Antibody Fv substitutions at an acidic site on an EVE domain

A lone tryptophan, sitting on a strand amid aspartates and glutamates, was the most distinctive residue of this site. The target was an EVE domain-containing protein from Chlorobiales, possibly just one domain of it, and the binder was an antibody Fv. All the structures and binding effects described here were predicted by computation, and none was measured.

Target sequence: MNFFLLKTEPDDYNIDALARDGETLWDGVENALALKHLRAVKKGDKCFIYHTGKEKRIVGLAEAVADASNEKDATCQLKFLEKFATPLSLAEMKNIDVFQAFELLRLPRLSVMPVPAAIVQEILKRVR

Starting Fv: VH: EVKLVESGGGLVKPGGSLKLSCAASGFPIVLQPTSWVRQTPEKRLEWVATIEPKGSEVYSLDSVKGRFTFFRDNARNTLYLQMSSLRSEDTAMYFCSRRSLLFKKHYWGQGTLVTVSS VL: DVLMTQTPLSLPVGLGDQASISCRSSQSLVTSNGTTYLEWYLQKPGQSPKLLIYKVSNRASGVPDRFSGSGSGTDFTLKISRVEAEDLGVYYCFQRTHNHQTFGGGTKLEIK

In silico complex, binder last:
């Protein structure tokens, strides 16, 4: 089982909308590297939801209910798992050594990325 | 590929009824909001309704409330628009449409023509 | 409801000319979070509308860079820097900041 991080603008679609809907189709990704990462998502993989804009924080968790599509315009069906009581901000992550290699910090325009196991453990420790 | 195909348009007299369909493929209609938009003979575009995921909330144009009913058949992946008490002002090409979540793509069907005339 | 007023109603142009279309809303289109859901669509004859611009100034996927949007609050502009034959049709502004989403009346871009 692997973890990914997915970015969304909260005015467009936020964690509360995902919780209300229960499930959604994550589509519209155009960046080539982001698409490569999205195509790697398999059924049962977990996805952190990250709010961009002024919030800039990891706010919740979703699960892939099927393998991501392997088409040019890749998509992924996600179900809501959890809204974190203590969101983890980008500013906080910048002050923690384990996050320094995290693509979220290194590639600010990347909207889909894998999350290495050590980083997953650190995120979960801080948001629960 | 996302695809939307409308059908069910035709000629109907004022006060009549008509049922439109929007057959969707390339995405489950239960997962994304879908809208009905109409275009009058004068080429004016009017947003008619948005049907939220799971079909529990429908936001519609005030002038159609009480006359137009919106539902989904998830097994057929099809939206329905039941129109009643039709007026000449309802004459239009009816489109269904859908936005992508992230890249602001907006997919449209080709439309189905409704003519309300005596 | 939010009234969307487009000018001009018809815009004849020569190929290669610049075109400019105005859209004014009767209410501000800025959300409490600062987002402006103002869009532009092109409808060619016999086709459904296509999204050109979203959130005032962002080009939709596949839209050439000769299209640009600008404006704020209640006043918005679509510009085409060099009109090509494929750009002819009717342009609509559209707002979805407010729950009752509304289109402008349209501007027909045509060869003079």
């Amino acid at each position: 089982m692997n973890f990914f991080l997915l970015k969304t603008e909260p005015d467009d679609y936020n964690i509360d909308a995902l919780a209300r809907d229960g499930e959604t189709l994550w589509d519209g990704v155009e960046n080539a590297l982001a698409l490569k990462h999205l195509r790697a998502v398999k059924k049962g993989d977990k996805c952190f939801i990250y709010h961009t804009g002024k919030e800039k924080r990891i706010v919740g968790l979703a699960e892939a209910v099927a393998d991501a599509s392997n088409e040019k315009d890749a998509t992924c069906q996600l179900k809501f798992l959890e809204k974190f009581a203590t969101p983890l901000s980008l500013a906080e992550m910048k002050n923690i050594d384990v996050f320094q290699a995290f693509e979220l910090l290194r590639l600010p325009r990347l909207s889909v990325m894998p999350v290495p196991a050590a980083i997953v453990q650190e995120i979960l420790k801080r948001v629960r | 590929e996302v695809k939307l195909v409308e059908s069910g348009g035709g000629l109907v007299k004022p006060g009549g009824s008509l049922k439109l369909s929007c057959a969707a493929s390339g995405f489950p209609i239960v997962l994304q909001p879908t809208s009905w938009v109409r275009q009058t003979p004068e080429k004016r575009l009017e947003w008619v309704a948005t049907i939220e995921p799971k079909g529990s909330e429908v936001y519609s144009l005030d002038s159609v409330k009480g006359r137009f009913t919106f539902f989904r058949d998830n097994a057929r992946n099809t939206l329905y628009l039941q129109m009643s008490s039709l007026r000449s002002e309802d004459t239009a090409m009816y489109f269904c449409s859908r936005r992508s979540l992230l890249f602001k793509k907006h997919y449209w069907g080709q439309g189905t023509l409704v003519t309300v005339s005596s | 409801d939010v009234l969307m007023t487009q000018t001009p109603l018809s815009l004849p142009v020569g190929l290669g000319d610049q075109a400019s279309i105005s859209c004014r809303s009767s209410q501000s289109l800025v959300t409490s979070n600062g987002t402006t859901y103002l869009e532009w669509y092109l409808q060619k004859p016999g086709q459904s509308p296509k999204l050109l611009i979203y959130k005032v100034s962002n080009r939709a996927s596949g839209v050439p860079d000769r299209f640009s949007g600008s404006g704020s609050g209640t006043d918005f502009t679509l510009k085409i820097s060099r009109v090509e034959a494929e750009d002819l049709g009717v342009y609509y502004c559209f707002q979805r900041t407010h729950n009752h989403q509304t289109f402008g009346g349209g501007t027909k871009l045509e060869i003079k």

Numbering runs sequentially along each chain and follows no antibody scheme. H: and L: mark the heavy and light chains, and residues without a prefix belong to the target. Each mutant was built on the incumbent, the best design up to that point, and compared with it.

In the starting model, CDR-H1 lay against the strand from Glu23 to Leu25. CDR-H3 covered Tyr13, Trp26, Asp27 and Gly28, with salt bridges from H:Arg98 to Asp27 and from H:Lys105 to Asp73. The light chain faced the loop carrying Glu9, Asp11 and Asp12, and also reached Glu30.

Mutant 1. H:Leu102→Gly, in CDR-H3, was predicted to be neutral. The leucine had rested on Trp26, Asp27 and Gly28 and made a main-chain hydrogen bond with Asp27, whereas glycine only grazed Asp12. Elsewhere, the H:Glu1 backbone gained a hydrogen bond to Glu71, and H:Lys105 came against Glu30. Either these made up for the loss or leucine had contributed little on this largely polar stretch. The starting design remained the incumbent.

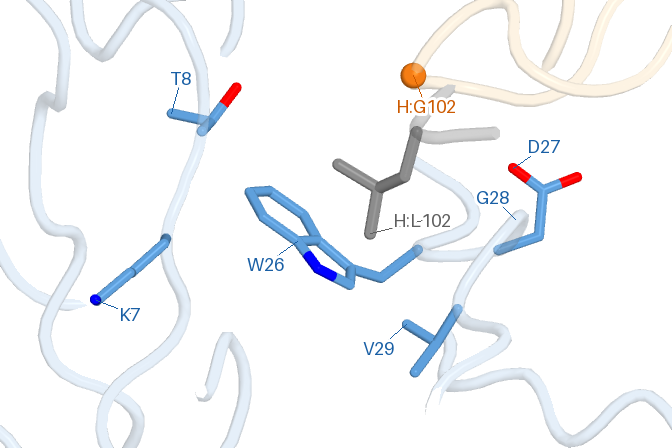
H:Leu102→Gly near Trp26, Asp27 and Gly28, with the old side chain in gray, the new residue in orange and target residues in blue. These views use one predicted model apiece and draw its polar contacts as dashes; the text goes by what most predictions agree on, which may be fewer bonds.

Mutant 2. With H:Gln32→Leu, in CDR-H1, predicted affinity increased. Glutamine had both touched Leu25 and hydrogen-bonded to its backbone. Leucine kept only the nonpolar contact, and H:Lys54 also stopped leaning on Asp21. A plausible reading was that leucine against leucine was worth more than the hydrogen bond, since a polar amide must give up water to enter an interface. This mutant became the incumbent.

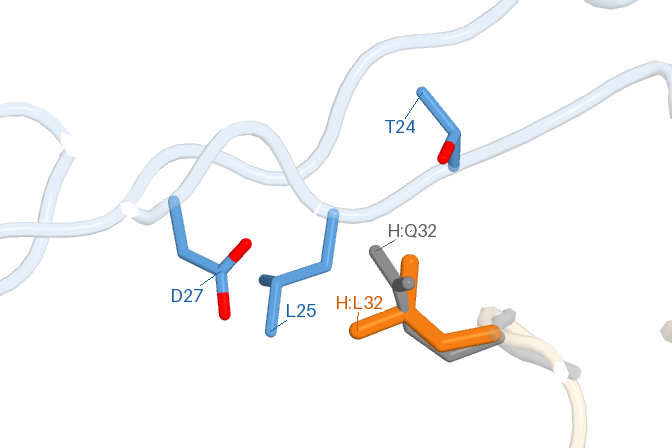
H:Gln32→Leu beside Thr24, Leu25 and Asp27.

Mutant 3. H:Ser100→Ala, in CDR-H3, left the modelled interaction essentially unchanged. Serine and alanine both sat against Asp27, and the serine had made no hydrogen bond to the target. Its hydroxyl therefore seemed dispensable as long as a small side chain filled the spot. Serine was retained.

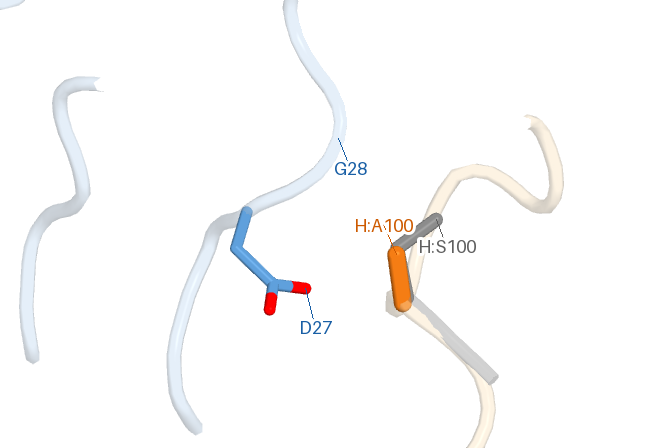
H:Ser100→Ala next to Asp27 and Gly28.

Mutant 4. H:Leu102→Ile together with L:Tyr37→Leu, in CDR-L1, made no real difference to predicted affinity. In the incumbent, H:Leu102 lay on Asp27, Gly28 and Val29, while isoleucine met Trp26 instead. L:Tyr37 had hydrogen-bonded to the backbone of Asp11 and Asp12 and to the Asp12 side chain, and leucine merely touched Asp11. Meanwhile H:Lys105 gained a salt bridge to Glu30, L:Thr31 met Asp11 and L:Lys55 settled against Glu9. Gains may have balanced losses, but the two substitutions could not be judged separately, and neither was kept.

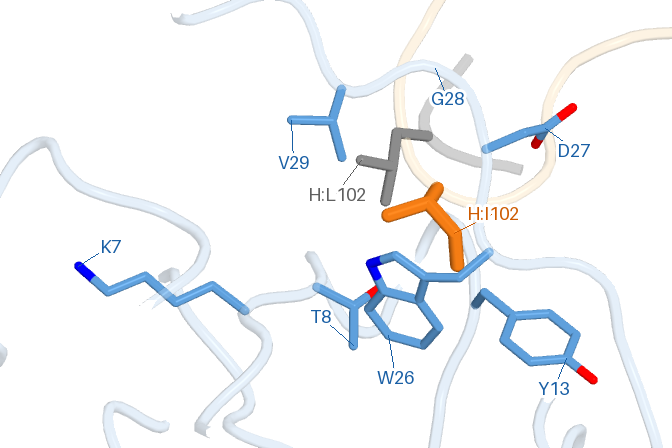
H:Leu102→Ile with Tyr13, Trp26, Asp27, Gly28 and Val29 among the surrounding target residues.

Mutant 5. H:Leu102→Asn was predicted to be beneficial. In place of leucine's contacts along Asp27 to Val29, asparagine sat on Gly28 and hydrogen-bonded to its backbone. H:Lys105 also moved onto Gly28, and H:Lys54 regained its contact with Asp21. Glycine leaves its main chain exposed, so a short amide probably suited this spot better than a hydrocarbon did. The new incumbent carried H:Leu32 and H:Asn102.

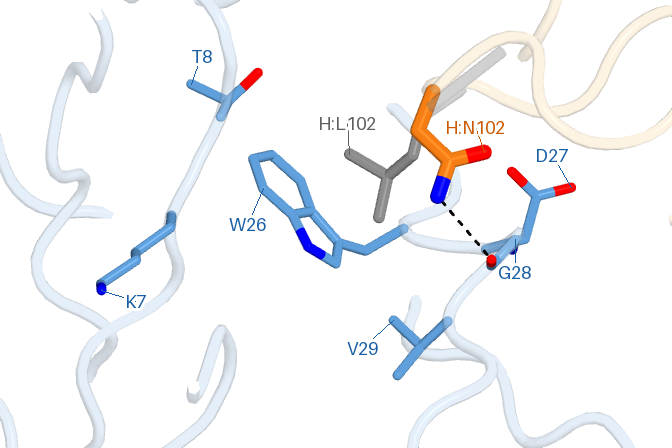
H:Leu102→Asn near Trp26, Asp27, Gly28 and Val29.

Mutant 6. After L:Lys55→Ser, in CDR-L2, the modelled interaction got much weaker. Lysine had formed a salt bridge with Asp12, and serine made no lasting contact with the target. The effect spread to CDR-L1, where L:Thr31 and L:Asn33 lost their hydrogen bonds to Asp11 and L:Asn33 came away from that residue. The long, positive side chain appeared to help hold the light chain on the acidic loop, and it stayed.

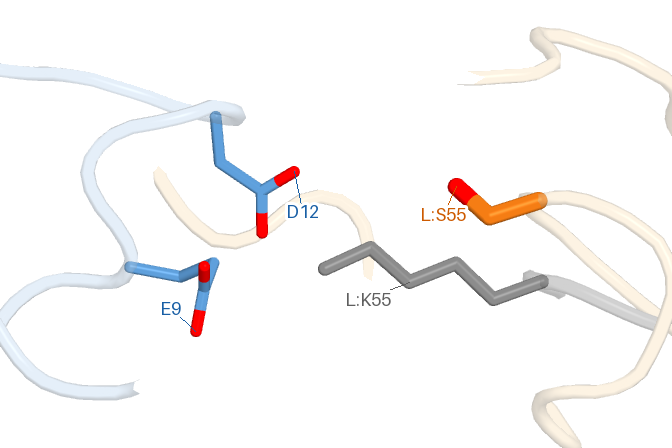
L:Lys55→Ser opposite Glu9 and Asp12.

Mutant 7. H:Ser100→Gly decreased predicted affinity. Glycine hardly reached Asp27, on which serine had rested, and H:Lys105 left Gly28. A new salt bridge from H:Lys104 to Glu30 did not make up the difference. Since alanine had been tolerated, the likely cause was the missing beta carbon, the extra loop flexibility that glycine allows, or both. The incumbent stood.

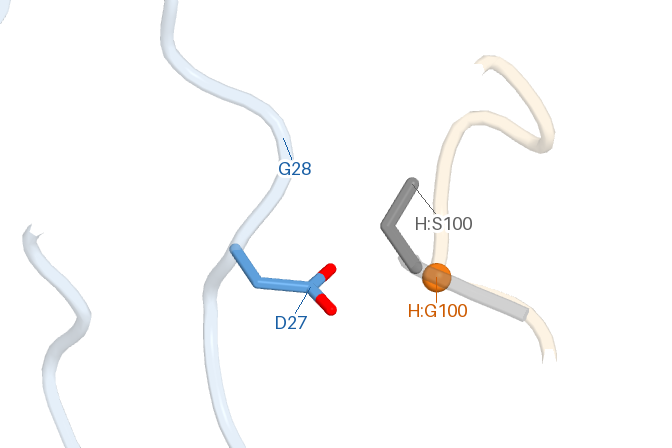
H:Ser100→Gly alongside Asp27 and Gly28.

Mutant 8. H:Asn102→Tyr was predicted to be strongly deleterious. Tyrosine hydrogen-bonded to Trp26 and the Lys7 backbone and lay across Asp27 and Gly28, while H:Lys104 met Glu30 in a salt bridge. However, asparagine's hydrogen bond to Gly28 disappeared, as did the contact between H:Lys105 and Gly28. The contacts alone did not explain so large a drop, since glycine and leucine had also lacked that bond. The ring may have been too bulky for the loop to seat comfortably. Asparagine was kept.

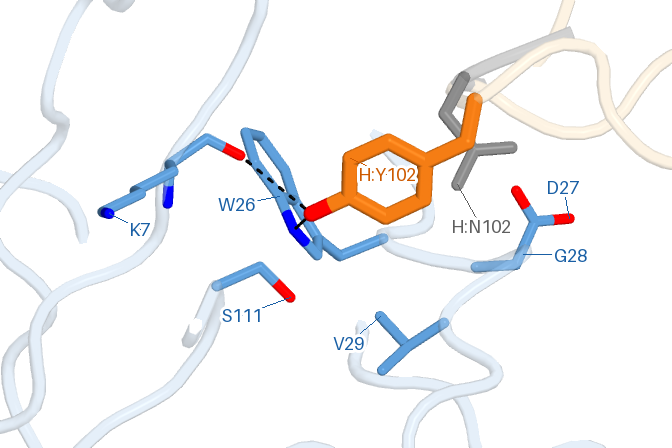
H:Asn102→Tyr among Lys7, Trp26, Asp27, Gly28, Val29 and Ser111.

Mutant 9. Combining H:Leu32→Val with L:Thr35→Ile, in CDR-L1, made the modelled interaction weaker. Valine still touched Leu25, though it has a shorter reach than leucine. Isoleucine stayed against Asp11 but could not supply threonine's hydrogen bond. L:Thr31 and L:Asn33 also lost their bonds to Asp11, and H:Lys105 lost Gly28. Stripping polar partners from a carboxylate was a reasonable suspect, but the valine could have contributed too. Both substitutions were dropped.

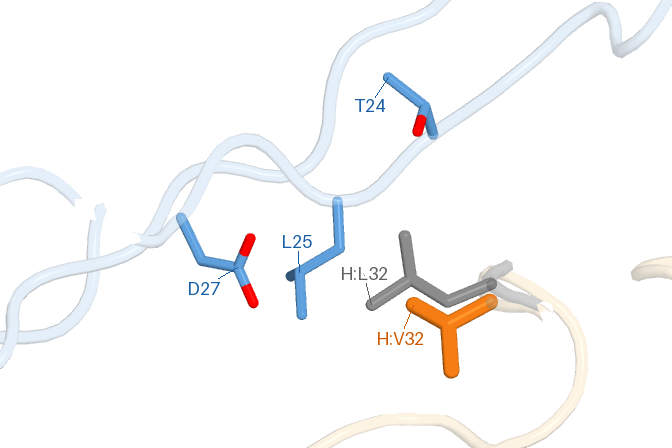
H:Leu32→Val near Thr24, Leu25 and Asp27.

Mutant 10. With H:Leu31→Phe, in CDR-H1, and L:Tyr37→Phe, predicted affinity decreased sharply. H:Leu31 had nestled among Glu23, Thr24, Leu25 and Gln77, and phenylalanine lost touch with Leu25. Without its hydroxyl, the light-chain ring gave up the hydrogen bonds to the Asp11 backbone and Asp12 and only brushed those residues. L:Thr31 lost its bond to Asp11 as well. Mutant 4 had shed the tyrosine's bonds without a net penalty, albeit in a different setting, so the hydroxyl could not safely take all the blame. The incumbent was unchanged.

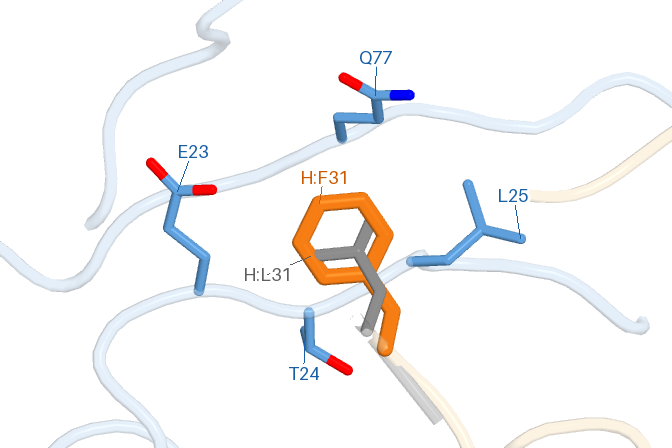
H:Leu31→Phe against Glu23, Thr24, Leu25 and Gln77.

Mutant 11. H:Val30→Arg, in CDR-H1, plus H:Phe103→Leu, in CDR-H3, increased predicted affinity. Valine had made no persistent contact, whereas arginine reached Glu23 and formed a salt bridge. Leucine lay against Asp12 as phenylalanine had. L:Lys55 added close contact with Asp12, while L:Thr31 lost its hydrogen bond to Asp11. The new charge pair was the most visible explanation on so acidic a surface, but neither substitution was tested alone. Both were carried into the new incumbent.

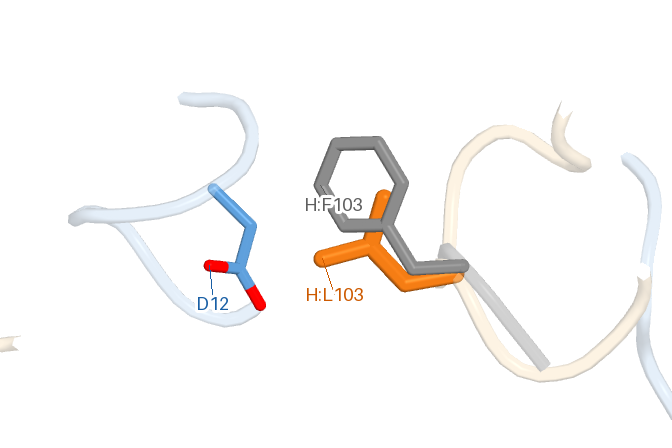
H:Phe103→Leu next to Asp12.

Mutant 12. The pair H:Leu101→Val, in CDR-H3, and L:Ser61→Asn, in CDR-L2, was predicted to be deleterious. Valine preserved the contacts with Tyr13 and Trp26 and the backbone hydrogen bond to Asp27. Asparagine touched Glu30 but lacked serine's hydrogen bond to it. The shorter valine might have covered the aromatic rings less well, or asparagine might have fitted poorly, and this mutant could not distinguish the two. Neither was adopted.

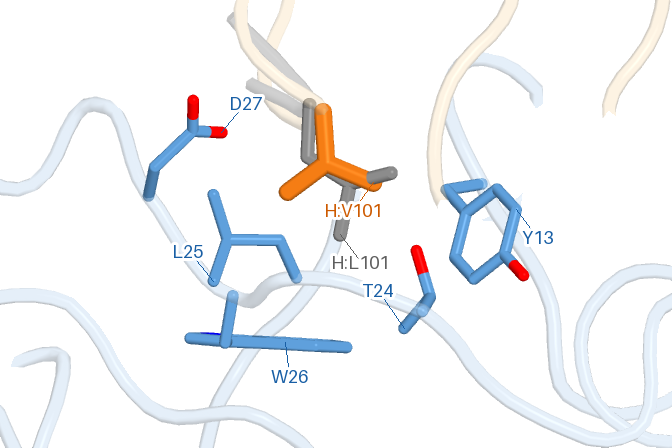
H:Leu101→Val near Tyr13, Thr24, Leu25, Trp26 and Asp27.

Mutant 13. When H:Arg30→Gly was paired with H:Ser100→Ile, the modelled interaction became far weaker. Glycine removed the Glu23 salt bridge and offered nothing in its place. Isoleucine still met Asp27, but put a branched hydrocarbon beside a carboxylate. H:Lys105 slipped off Gly28 and L:Lys55 lay less closely on Asp12, although H:Pro53 gained contact with Asp21. Lost charge pairing and crowding could each have mattered, and the incumbent held.

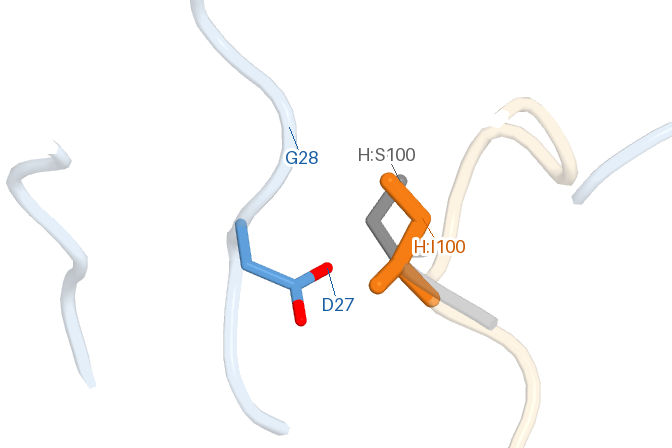
H:Ser100→Ile beside Asp27 and Gly28.

Mutant 14. H:Ser100→Tyr caused a large decrease in predicted affinity. The ring extended serine's contact with Asp27 onto Gly28. At the same time, H:Lys105 lost both Gly28 and its salt bridge to Asp73, and H:Lys54 lost a hydrogen bond to the Arg20 backbone. Tyrosine seemed to have taken the space that H:Lys105 needed. With the alanine and glycine results, this suggested a position suited to a small side chain, and serine stayed.

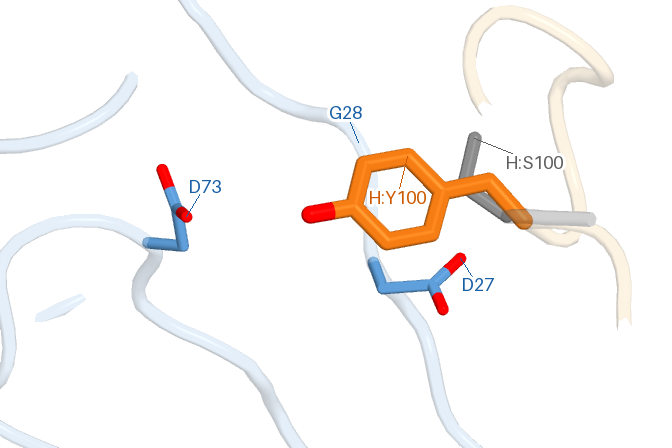
H:Ser100→Tyr with Asp27, Gly28 and Asp73.

Mutant 15. L:Ser61→Ala was neutral in the predictions. Alanine remained against Glu30 without serine's hydrogen bond, and H:Lys54 again lost its bond to the Arg20 backbone. Neither bond seemed to be worth much, perhaps because water could replace them. That shifted suspicion in mutant 12 toward the valine or the bulk of asparagine. The incumbent was retained.

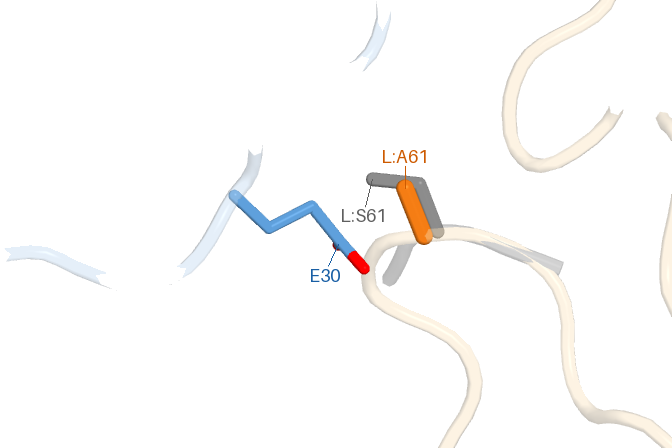
L:Ser61→Ala facing Glu30.

Mutant 16. L:Lys55→Thr weakened the modelled interaction. Lysine had lain along Asp12 and formed a salt bridge with it, while threonine scarcely reached it, and L:Tyr37 also lost its hydrogen bond to Asp12. New contacts from the H:Glu1 backbone to Glu71 and from H:Lys105 to Glu30 did not compensate. As with serine, a short neutral side chain apparently could not stand in for the positive charge, so lysine remained.

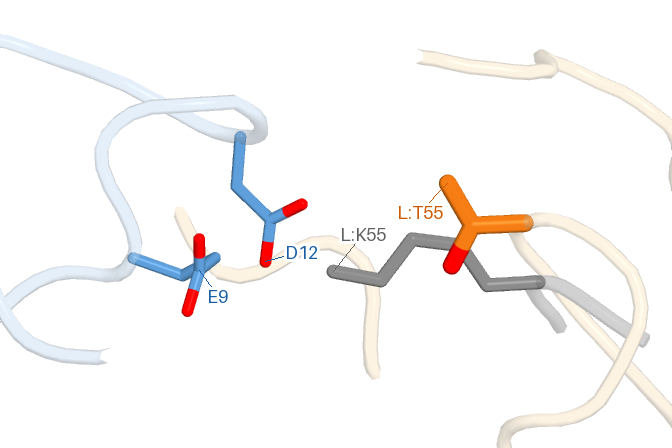
L:Lys55→Thr near Glu9 and Asp12.

The best design overall was mutant 11, which carried H:Val30→Arg, H:Gln32→Leu, H:Leu102→Asn and H:Phe103→Leu with the original light chain. Its predicted affinity was far higher than that of the starting Fv, and its interface was modelled with confidence.

Final Fv: VH: EVKLVESGGGLVKPGGSLKLSCAASGFPIRLLPTSWVRQTPEKRLEWVATIEPKGSEVYSLDSVKGRFTFFRDNARNTLYLQMSSLRSEDTAMYFCSRRSLNLKKHYWGQGTLVTVSS VL: DVLMTQTPLSLPVGLGDQASISCRSSQSLVTSNGTTYLEWYLQKPGQSPKLLIYKVSNRASGVPDRFSGSGSGTDFTLKISRVEAEDLGVYYCFQRTHNHQTFGGGTKLEIK

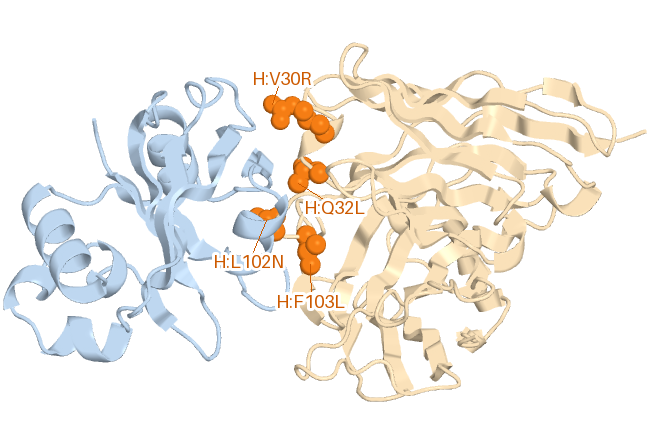
The final complex, with the target in pale blue, the binder in pale orange and the side chains that differ from the start as orange spheres.

Taken together, the predictions favored positive and hydrogen-bonding side chains facing the acidic residues, with leucines on the nonpolar patches. Single substitutions gave the clearest support for lysine at L:55 against Asp12, leucine at H:32 against Leu25, asparagine at H:102 on the Gly28 backbone, and serine or alanine at H:100 beside Asp27. Paired substitutions gave less direct support for H:Arg30 at Glu23, H:Leu103 at Asp12, H:Leu31 on the strand, H:Leu101 on Tyr13 and Trp26, and L:Thr35 at Asp11. The evidence on L:Tyr37 was mixed, and L:61 accepted either serine or alanine. H:Arg98 and H:Lys105 formed salt bridges with Asp27 and Asp73 in the final model but were never varied.

The changes to avoid, by these predictions, were a short neutral residue at L:55, glycine or bulk at H:100, and tyrosine at H:102. Both new tyrosines touched more of the target and still lowered predicted affinity, so extra contact was a poor guide when it came with the loss of a neighbor's interactions.